Designing a minibinder against NADH-quinone oxidoreductase subunit C

The target is NADH-quinone oxidoreductase subunit C from Bacteroidota.

Target sequence: MDNEALKQQITSWEPAAELVEEGSQFLNVIVTPDQLSALAEKLRNEEAMDFDYMFCLTCVDYPEHFMMVYHLRSMKHKHEMVLKARIDDKENPTVDTLCNIWRTAEYHEREVYDLFGIKFNNHPDLRRILLDEDWKGYPLRKDYVDPVNMISY

Starting binder sequence: SRLREALRALRRAIERHPDPESEVRRVFEQAYYLLVAYARSADPEKKRLLRARIFEALYFFIDHNPDDPEAVREVREIIRALERALR

This is the structural model for those sequences.
């Protein structure tokens, strides 16, 4: 399925989704946290979509929101897309876990929690995985100040 | 030490990209803090994971930014410094 066909199908499922083709080869789809799980399930389970491979999961800290970023590929259909969730609440940033849809998300969600402090509802074991347990704060947040964790050189 | 050299190279790379919205700056910041965590950790399993994630982030940038050869070149220079430091 090409980007236009993906766009048409996704719009029919989630008319409120923001569709972006910003010079990227891949369609980018932005939803809210409330819309994320339902759309992700359709992207995984609908035969025409069959996005069975999530190969990158990251987060970007923008001035007024966090953006969750999920890179998806169908090994069968050979199509790719980028699914994004805009989290406006930067004090209590939360989205649902997607680890029941893509098992690799369990691990990558822990990394995002560790570095950005995003909470994932219903995650089976949400705790730090990269940084030490006594690490103060979330270092990839733009307001991060680290007088305690830095190694003196 | 080679680790100190890699940390300094990353700080200089971050400084060369002052726009906080720069994608290459974001990947250098990620690599920097993962390398700090690497240096602090006494757990060999965590160090292996940190090393893997540092290189994964840098190579992902290269694969997804073929139209920015200058940024790709900078990232490859950082990879070389890290290969020496994390041998």
């Amino acid at each position: 399925m090409d980007n236009e066909a993906l766009k048409q199908q996704i719009t029919s499922w989630e008319p409120a989704a923001e569709l972006v083709e910003e010079g990227s080869q891949f369609l980018n789809v932005i939803v809210t946290p409330d819309q994320l799980s339902a759309l992700a399930e359709k992207l995984r389970n609908e035969e025409a979509m069959d996005f069975d491979y999530m190969f990158c999961l990251t987060c970007v800290d923008y001035p007024e929101h966090f953006m969750m970023v999920y890179h998806l590929r169908s090994m069968k259909h050979k199509h790719e897309m980028v699914l994004k969730a805009r989290i406006d609440d930067k004090e209590n940033p939360t989205v649902d876990t997607l680890c029941n849809i893509w098992r690799t998300a369990e691990y990558h969600e822990r990394e995002v929690y560790d570095l950005f402090g995003i909470k994932f509802n219903n995650h089976p074991d949400l705790r730090r995985i990269l940084l030490d347990e006594d690490w103060k704060g979330y270092p990839l947040r733009k307001d991060y100040v680290d007088p305690v964790n830095m190694i003196s050189y | 030490s080679r680790l100190r050299e890699a940390l300094r190279a990353l700080r200089r790379a971050i400084e060369r990209h002052p726009d906080p919205e720069s994608e290459v700056r974001r990947v250098f910041e990620q690599a920097y803090y993962l390398l700090v965590a690497y240096a602090r950790s006494a757990d060999p399993e965590k160090k292996r994971l940190l090393r893997a994630r540092i290189f994964e982030a840098l190579y992902f940038f290269i694969d997804h930014n073929p139209d920015d050869p200058e940024a790709v070149r900078e990232v490859r220079e950082i990879i070389r410094a890290l290969e020496r430091a994390l041998r």

Every structure described here, and every gain, loss or lack of change in binding, is computed rather than measured.

Does R40Q favour or disfavour binding compared with the parent sequence, meaning the best design so far? R40, on the binder's second helix, forms a salt bridge with the target's D134, rests against its W135 and I151, and hydrogen bonds to its N149 backbone.

The mutation is predicted to disfavour binding and is dropped. Glutamine only grazes the target's W135. Shorter and uncharged, it probably cannot match arginine's combination of packing and polar contacts.

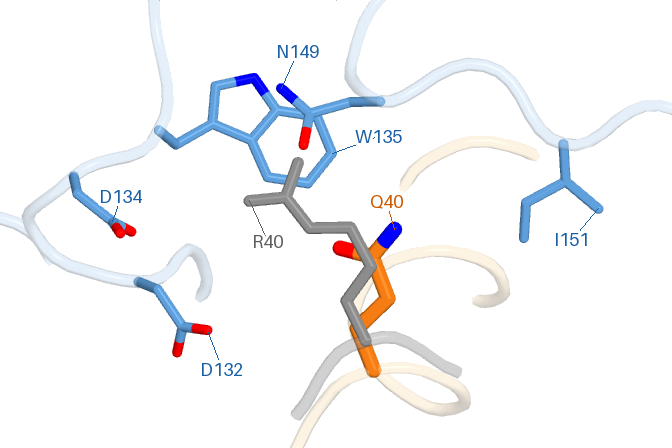
R40Q near the target's D134, W135, N149 and I151, with the old side chain in grey, the new one in orange and target residues in blue. Each close-up shows one of several predicted models, with close polar atoms joined by dashes; some don't hold up in repeat predictions, and the text doesn't count them.

How does binding respond to E21R? E21 lies in a binder loop and forms a salt bridge with the target's K142.

Predicted binding is impaired, so the parent sequence stays. R21 finds no lasting partner on the target, and a likely cause of the loss is that reversing the charge turns attraction to that lysine into repulsion.

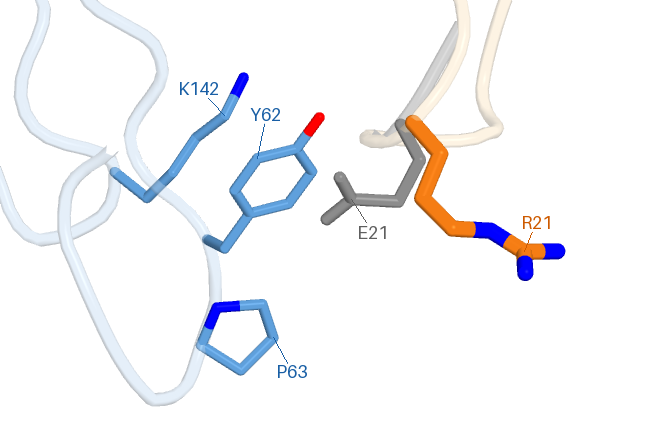
E21R beside the target's Y62, P63 and K142.

What is the net effect of L49F/F60Y? Both positions are on the binder's third helix, where L49 touches the target's I129 and L130, and F60 lies against the target's F55, C56 and H71.

A large net loss in binding is predicted, and neither mutation is kept. The variant cannot be placed reliably on the target. Added bulk at either site might spoil the fit, but the two effects cannot be separated.

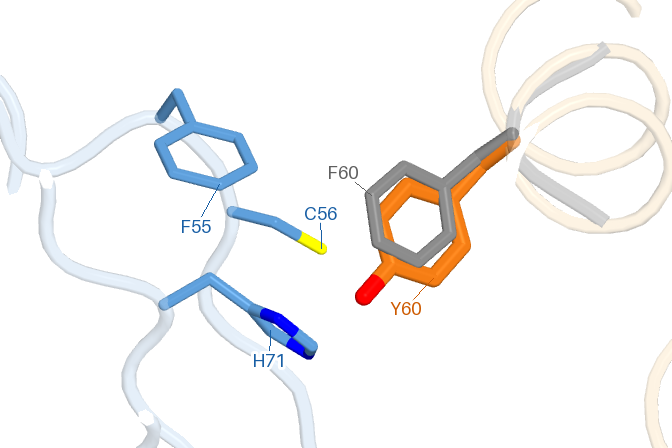
F60Y laid onto the parent sequence's pose, with the target's F55, C56 and H71.

Is the K46E/L50G variant a stronger binder than the parent sequence? On the third helix, K46 hydrogen bonds to the target's L131 backbone and pairs with its D132, while L50 leans on the target's L130.

No, it is predicted to be far weaker, with no dependable binding arrangement, and is discarded. Glutamate may be repelled by the target's D132, while glycine removes a packing side chain and can loosen a helix. Either or both could be responsible.

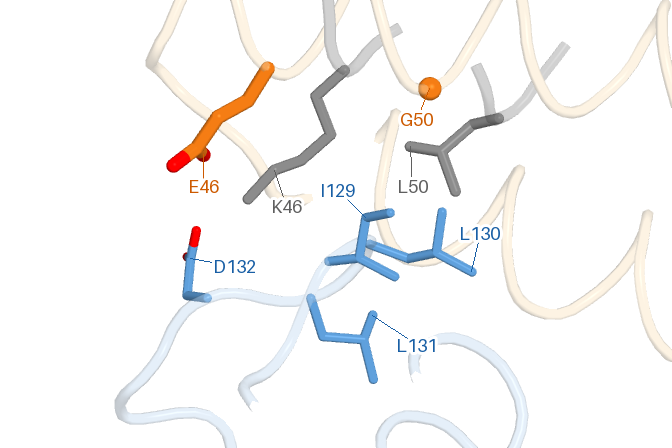
K46E/L50G alongside the target's I129, L130, L131 and D132.

Does Y33K help or hinder binding? Y33, on the binder's second helix, sits among the target's W135, P139 and Y144.

It greatly hinders modelled binding and is not retained. The binder's position becomes uncertain. These ring-bearing target residues probably call for a broad aromatic face, which a flexible, charged lysine lacks.

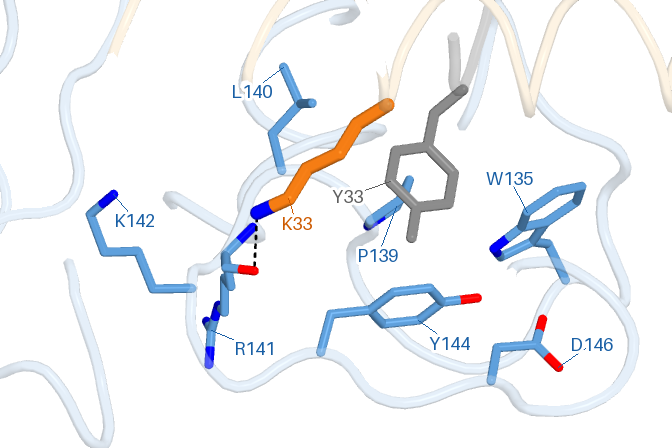
Y33K with the target's W135, P139, Y144 and their neighbours.

What becomes of binding with L50R, which replaces the third-helix leucine resting on the target's L130?

Binding is expected to be impaired, so leucine stays. R50 hydrogen bonds to the target's L130 backbone and forms a salt bridge with its D132. However, the binder's K46 loses its own bridge to that aspartate, and the binder's L34 parts from the target's L115. Arginine seems to compete for an existing partner while giving up hydrophobic packing.

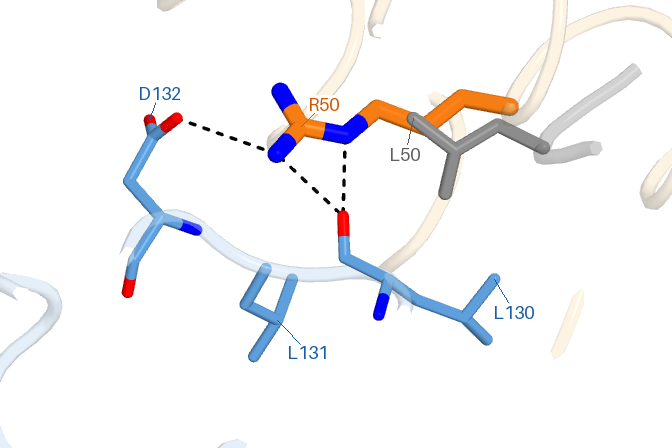
L50R next to the target's L130, L131 and D132.

Does Y33L bring a net gain or a net loss? It replaces the binder tyrosine that meets the target's W135, P139 and Y144.

The prediction is a large net loss in binding, and the parent sequence stands. No trustworthy placement emerges. Taken with the lysine variant, this suggests that hydrophobicity alone is insufficient here and that the size and flatness of a ring matter.

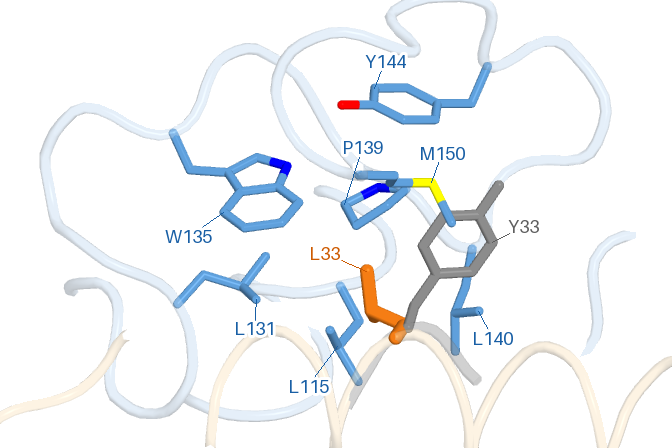
Y33L amid target residues including W135, P139, L140 and Y144.

Does K46V make a stronger binder? The lysine it replaces reaches the target's L131 backbone and D132 side chain.

No, predicted binding is far weaker, and the variant is set aside without a convincing bound structure. A mutation at binder position 46 alone is therefore enough for a large loss. Valine probably lacks the reach and polar tip that this target loop suits, and its branched shape is also less favourable in a helix.

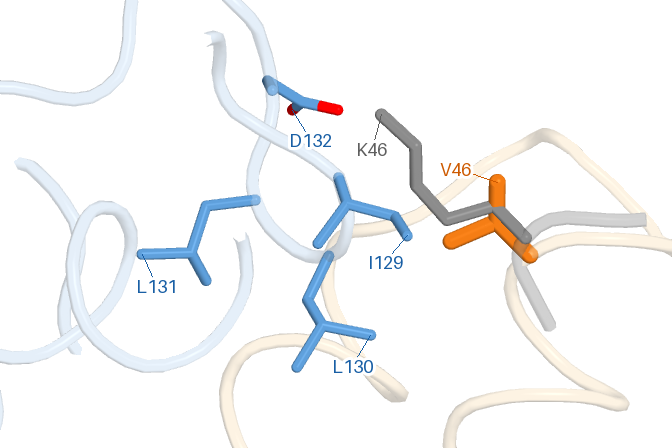
K46V by the target loop of I129, L130, L131 and D132.

Is binding favoured or disfavoured by F60A, which removes the binder ring lying against the target's F55, C56 and H71?

It is disfavoured in the prediction, and phenylalanine remains. A60 makes no consistent contact, and the binder's R26 also loses touch with the target's V60. A methyl group is probably too small to cover this patch of target strands.

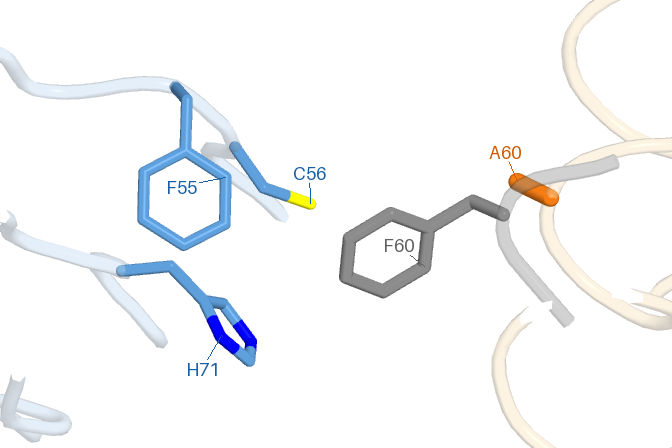
F60A facing the target's F55, C56 and H71.

How does the K46L/R53L variant fare? The binder's K46 engages the target's L131 and D132, while R53, further along the third helix, lies against the target's E111 and forms a salt bridge with it.

Computed binding is severely impaired, and both mutations are dropped. The complex is too uncertain for new contacts to be read. Leucine can supply neither charged interaction, but given the result for K46V, the cost of R53L itself is unknown.

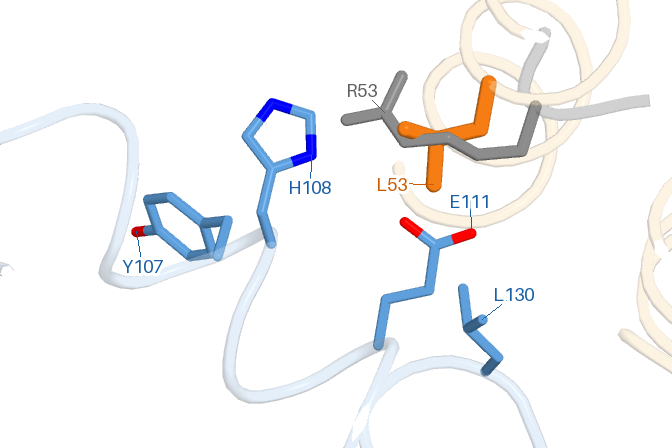
R53L near the target's Y107, H108, E111 and L130.

What net change follows from E21P, at the binder loop glutamate that pairs with the target's K142?

No net effect on binding is predicted, and the parent sequence is retained. P21 brushes the target's D61 and K142, and the binder's R25 comes close to the like-charged K142. The salt bridge appears dispensable, so the earlier loss with E21R may owe more to the arginine introduced than to the glutamate removed.

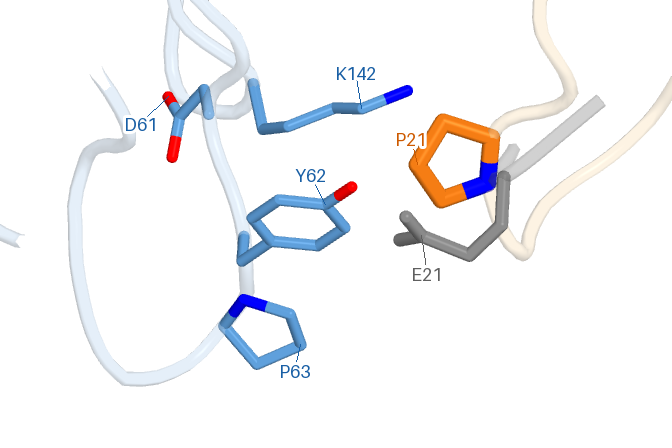
E21P with the target's D61, Y62, P63 and K142.

Does the L34I variant bind more strongly than the parent sequence? L34, on the second helix, touches both L115 and L130 of the target.

No, it is modelled as weaker and is not kept. I34 reaches only the target's L130. The binder's Q30 leaves the target's L140, and its L49 leaves the target's I129 and L130. New polar links, from binder E29 to target K142 and binder Q30 to target E111, do not compensate, and binder R25 again nears that lysine. Branching closer to the backbone may disturb the surrounding packing.

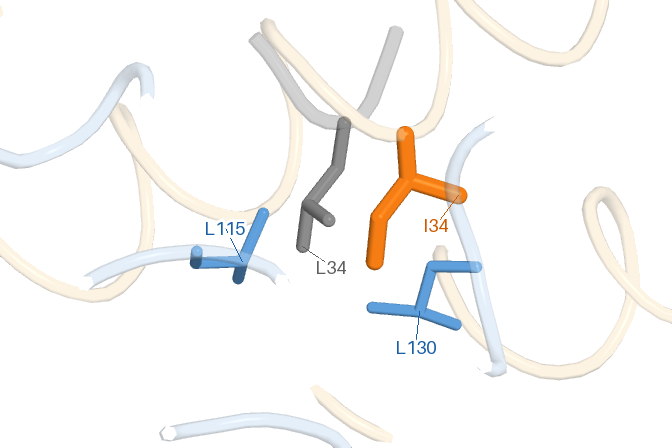
L34I with the target's L115 and L130.

Does H64R work for or against binding? H64, on the binder's third helix, makes only glancing contact with the target's F55.

It is predicted to favour binding and joins the parent sequence. R64 lies against the target's F26 and F55 and forms a salt bridge with its E80, although the binder's K46 loses its bridge to the target's D132. Arginine's length probably lets it pack along the rings while delivering a charge to the glutamate.

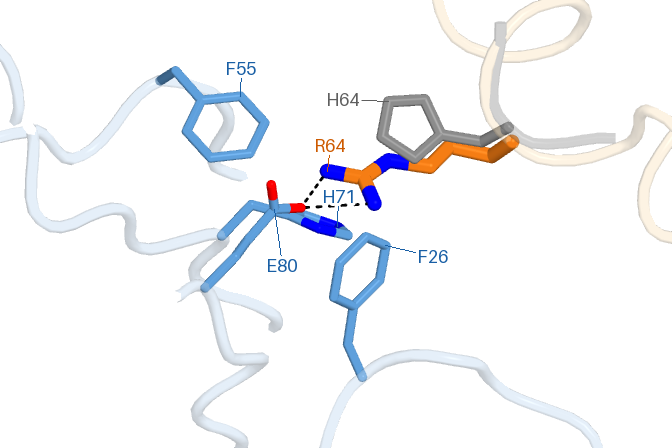
H64R among the target's F26, F55, H71 and E80.

What is the binding outcome of E15Q/R40I? E15, on the binder's first helix, has no regular target contact, while R40 now pairs with the target's D132 and rests on its W135.

Predicted binding is impaired, and neither mutation carries forward. Q15 stays out of contact, and I40 keeps only the tryptophan. Binder L7 gains contact with target Y153 and binder K46 regains target D132, but binder E21 loses its salt bridge. R40I is the likelier cause, in line with R40Q, though it is not tested alone.

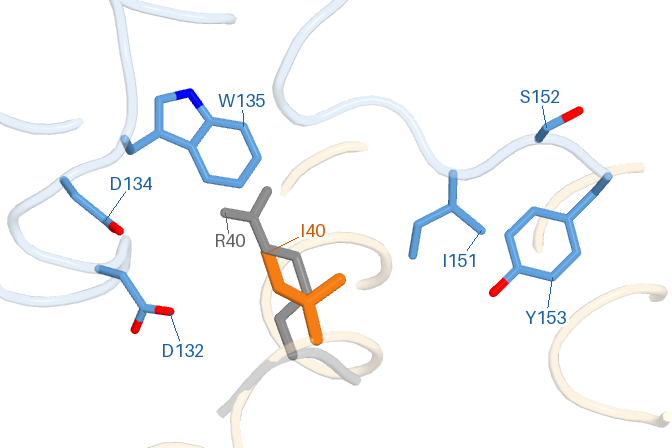
R40I near the target's D132, D134, W135 and I151.

What is the net effect of Q30F? Q30, on the binder's second helix, lies against the target's L140.

A net gain in binding is computed, and this variant becomes the parent sequence. F30 contacts the target's E111, L115 and L140, suggesting that a ring fills this partly hydrophobic site better than an amide. Meanwhile, binder E21 trades its bridge to target K142 for contact with target Y62, and binder R53 loses its packing against target E111.

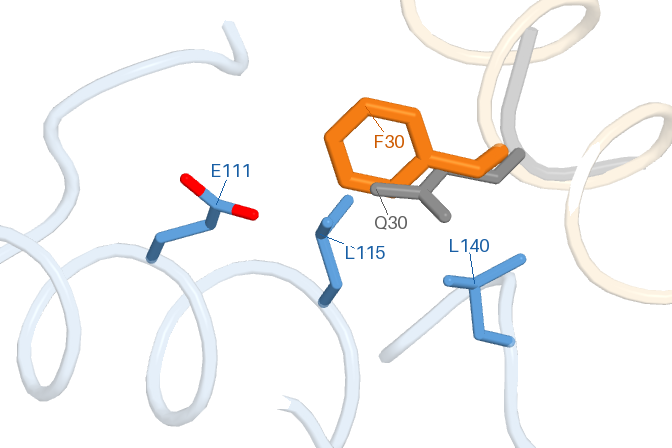
Q30F beside the target's E111, L115 and L140.

Is L7F/K46F a stronger binder than the parent sequence? L7, on the first helix, touches the target's Y153, and K46 hydrogen bonds to the target's L131 backbone.

No, it is expected to be far weaker and is discarded. F7 keeps the same partner, but F46 only skims the target's I129 and L130. The binder's E21, F30 and Y33 lose the target's Y62, E111 and Y144 respectively, though binder A37 and R53 gain some packing. Earlier variants point to the missing lysine, without excluding a cost from L7F.

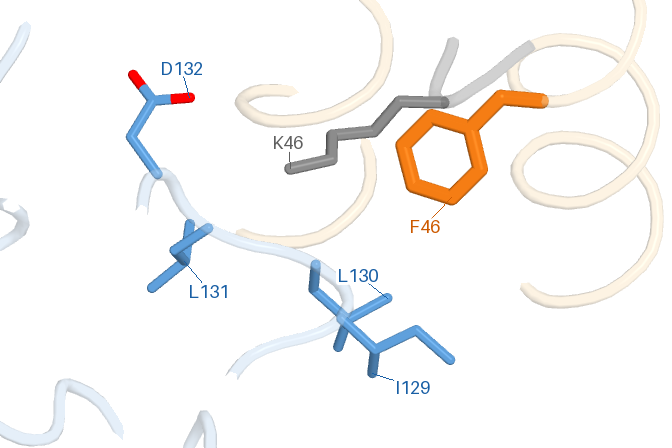
K46F alongside the target's I129, L130, L131 and D132.

Does E21S/Y33W favour or disfavour binding? The binder's E21 now touches the target's Y62, and its Y33 meets the target's W135, P139, L140 and Y144.

The pair favours predicted binding, and both mutations enter the parent sequence. S21 has no persistent contact, while W33 spans the target's W135, P139, Y144 and D146. Binder A37 loses contact with target L131, and binder R40 its bridge to target D132. A larger aromatic surface plausibly helps, but neither mutation is tested alone.

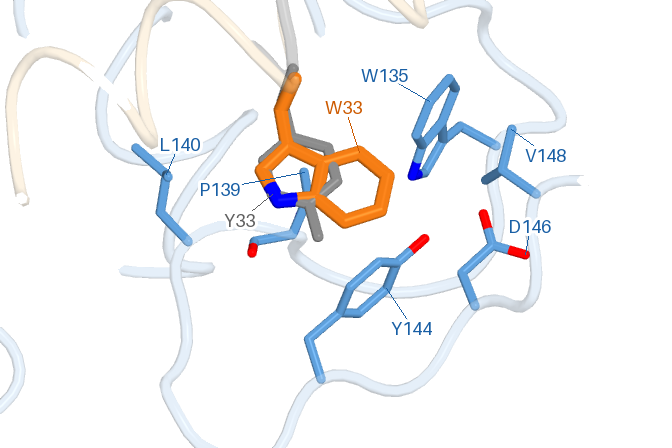
Y33W with target residues including W135, P139, Y144 and D146.

How does K46R affect binding? The binder's lysine currently rests on the target's L130 and hydrogen bonds to its L131 backbone.

Modelled binding is essentially unchanged, so lysine stays. R46 lies against both leucines and forms a salt bridge with the target's D132. Another long, positive side chain seems able to serve this loop through somewhat different contacts.

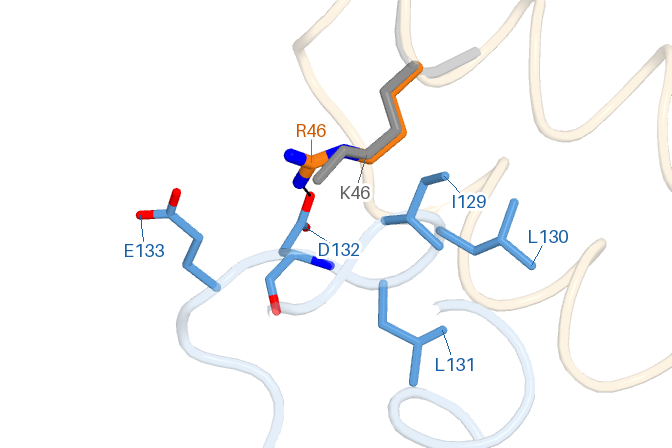
K46R by the target loop running from I129 to E133.

What is the net result of A37I? A37, on the binder's second helix, lightly touches the target's L130, L131 and W135.

A large net loss in binding is predicted, and alanine is retained. I37 presses against the target's L131 and W135, but binder W33 and V36 lose that tryptophan, and binder L34 loses target L130. Contacts gained by binder F30 and W33 with target L140, and by binder F60 with target H71, do not compensate. The extra bulk probably wedges neighbouring side chains away from their partners.

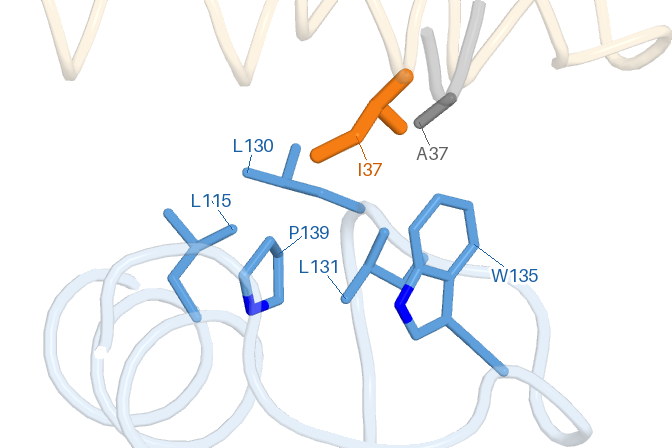
A37I among the target's L115, L130, L131, W135 and P139.

Which design comes out best overall? It is the one carrying E21S/Q30F/Y33W/H64R, which is predicted to bind far better than the starting design and has a confidently modelled interface.

Final binder sequence: SRLREALRALRRAIERHPDPSSEVRRVFEFAYWLLVAYARSADPEKKRLLRARIFEALYFFIDRNPDDPEAVREVREIIRALERALR

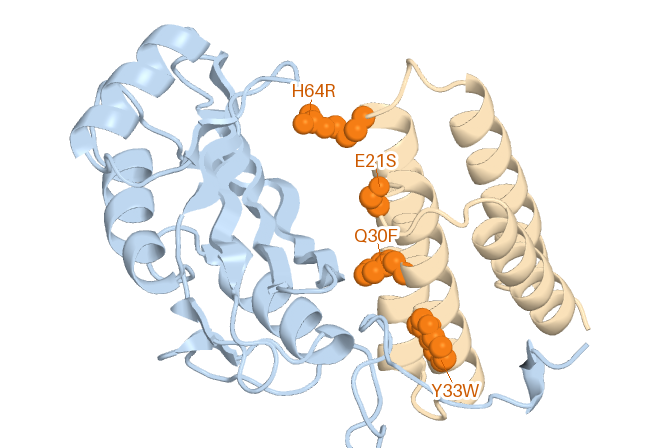
The whole final complex, with the target in pale blue, the binder in pale orange and the side chains of E21S/Q30F/Y33W/H64R as orange spheres.

What does this target want from a binder? The predictions favour an aromatic and hydrophobic core on the binder's second helix. That means a large aromatic ring at 33 against the target's W135, P139 and Y144, phenylalanine at 30 against its E111 and L115, and leucine at 34 against its L115 and L130. Binder position 37 does better small, and 40 as an arginine lying on the target's W135.

On the third helix, they favour lysine or arginine at 46 beside the target's L130 to D132 loop, leucine at 50 on its L130, phenylalanine at 60 on its F55 and C56, and arginine at 64 reaching its E80, even with the target's R73 close by. The binder's L49 and R53 also contact the target, though their individual importance is untested. Binder position 21 can do without its salt bridge.

The predictions argue against hydrophobic replacements at binder position 46, removing the rings at 33 or 60, isoleucine at 34 or 37, and arginine at 21 or 50. A new contact tends not to pay when it comes at the expense of the packing around the target's L130 and W135.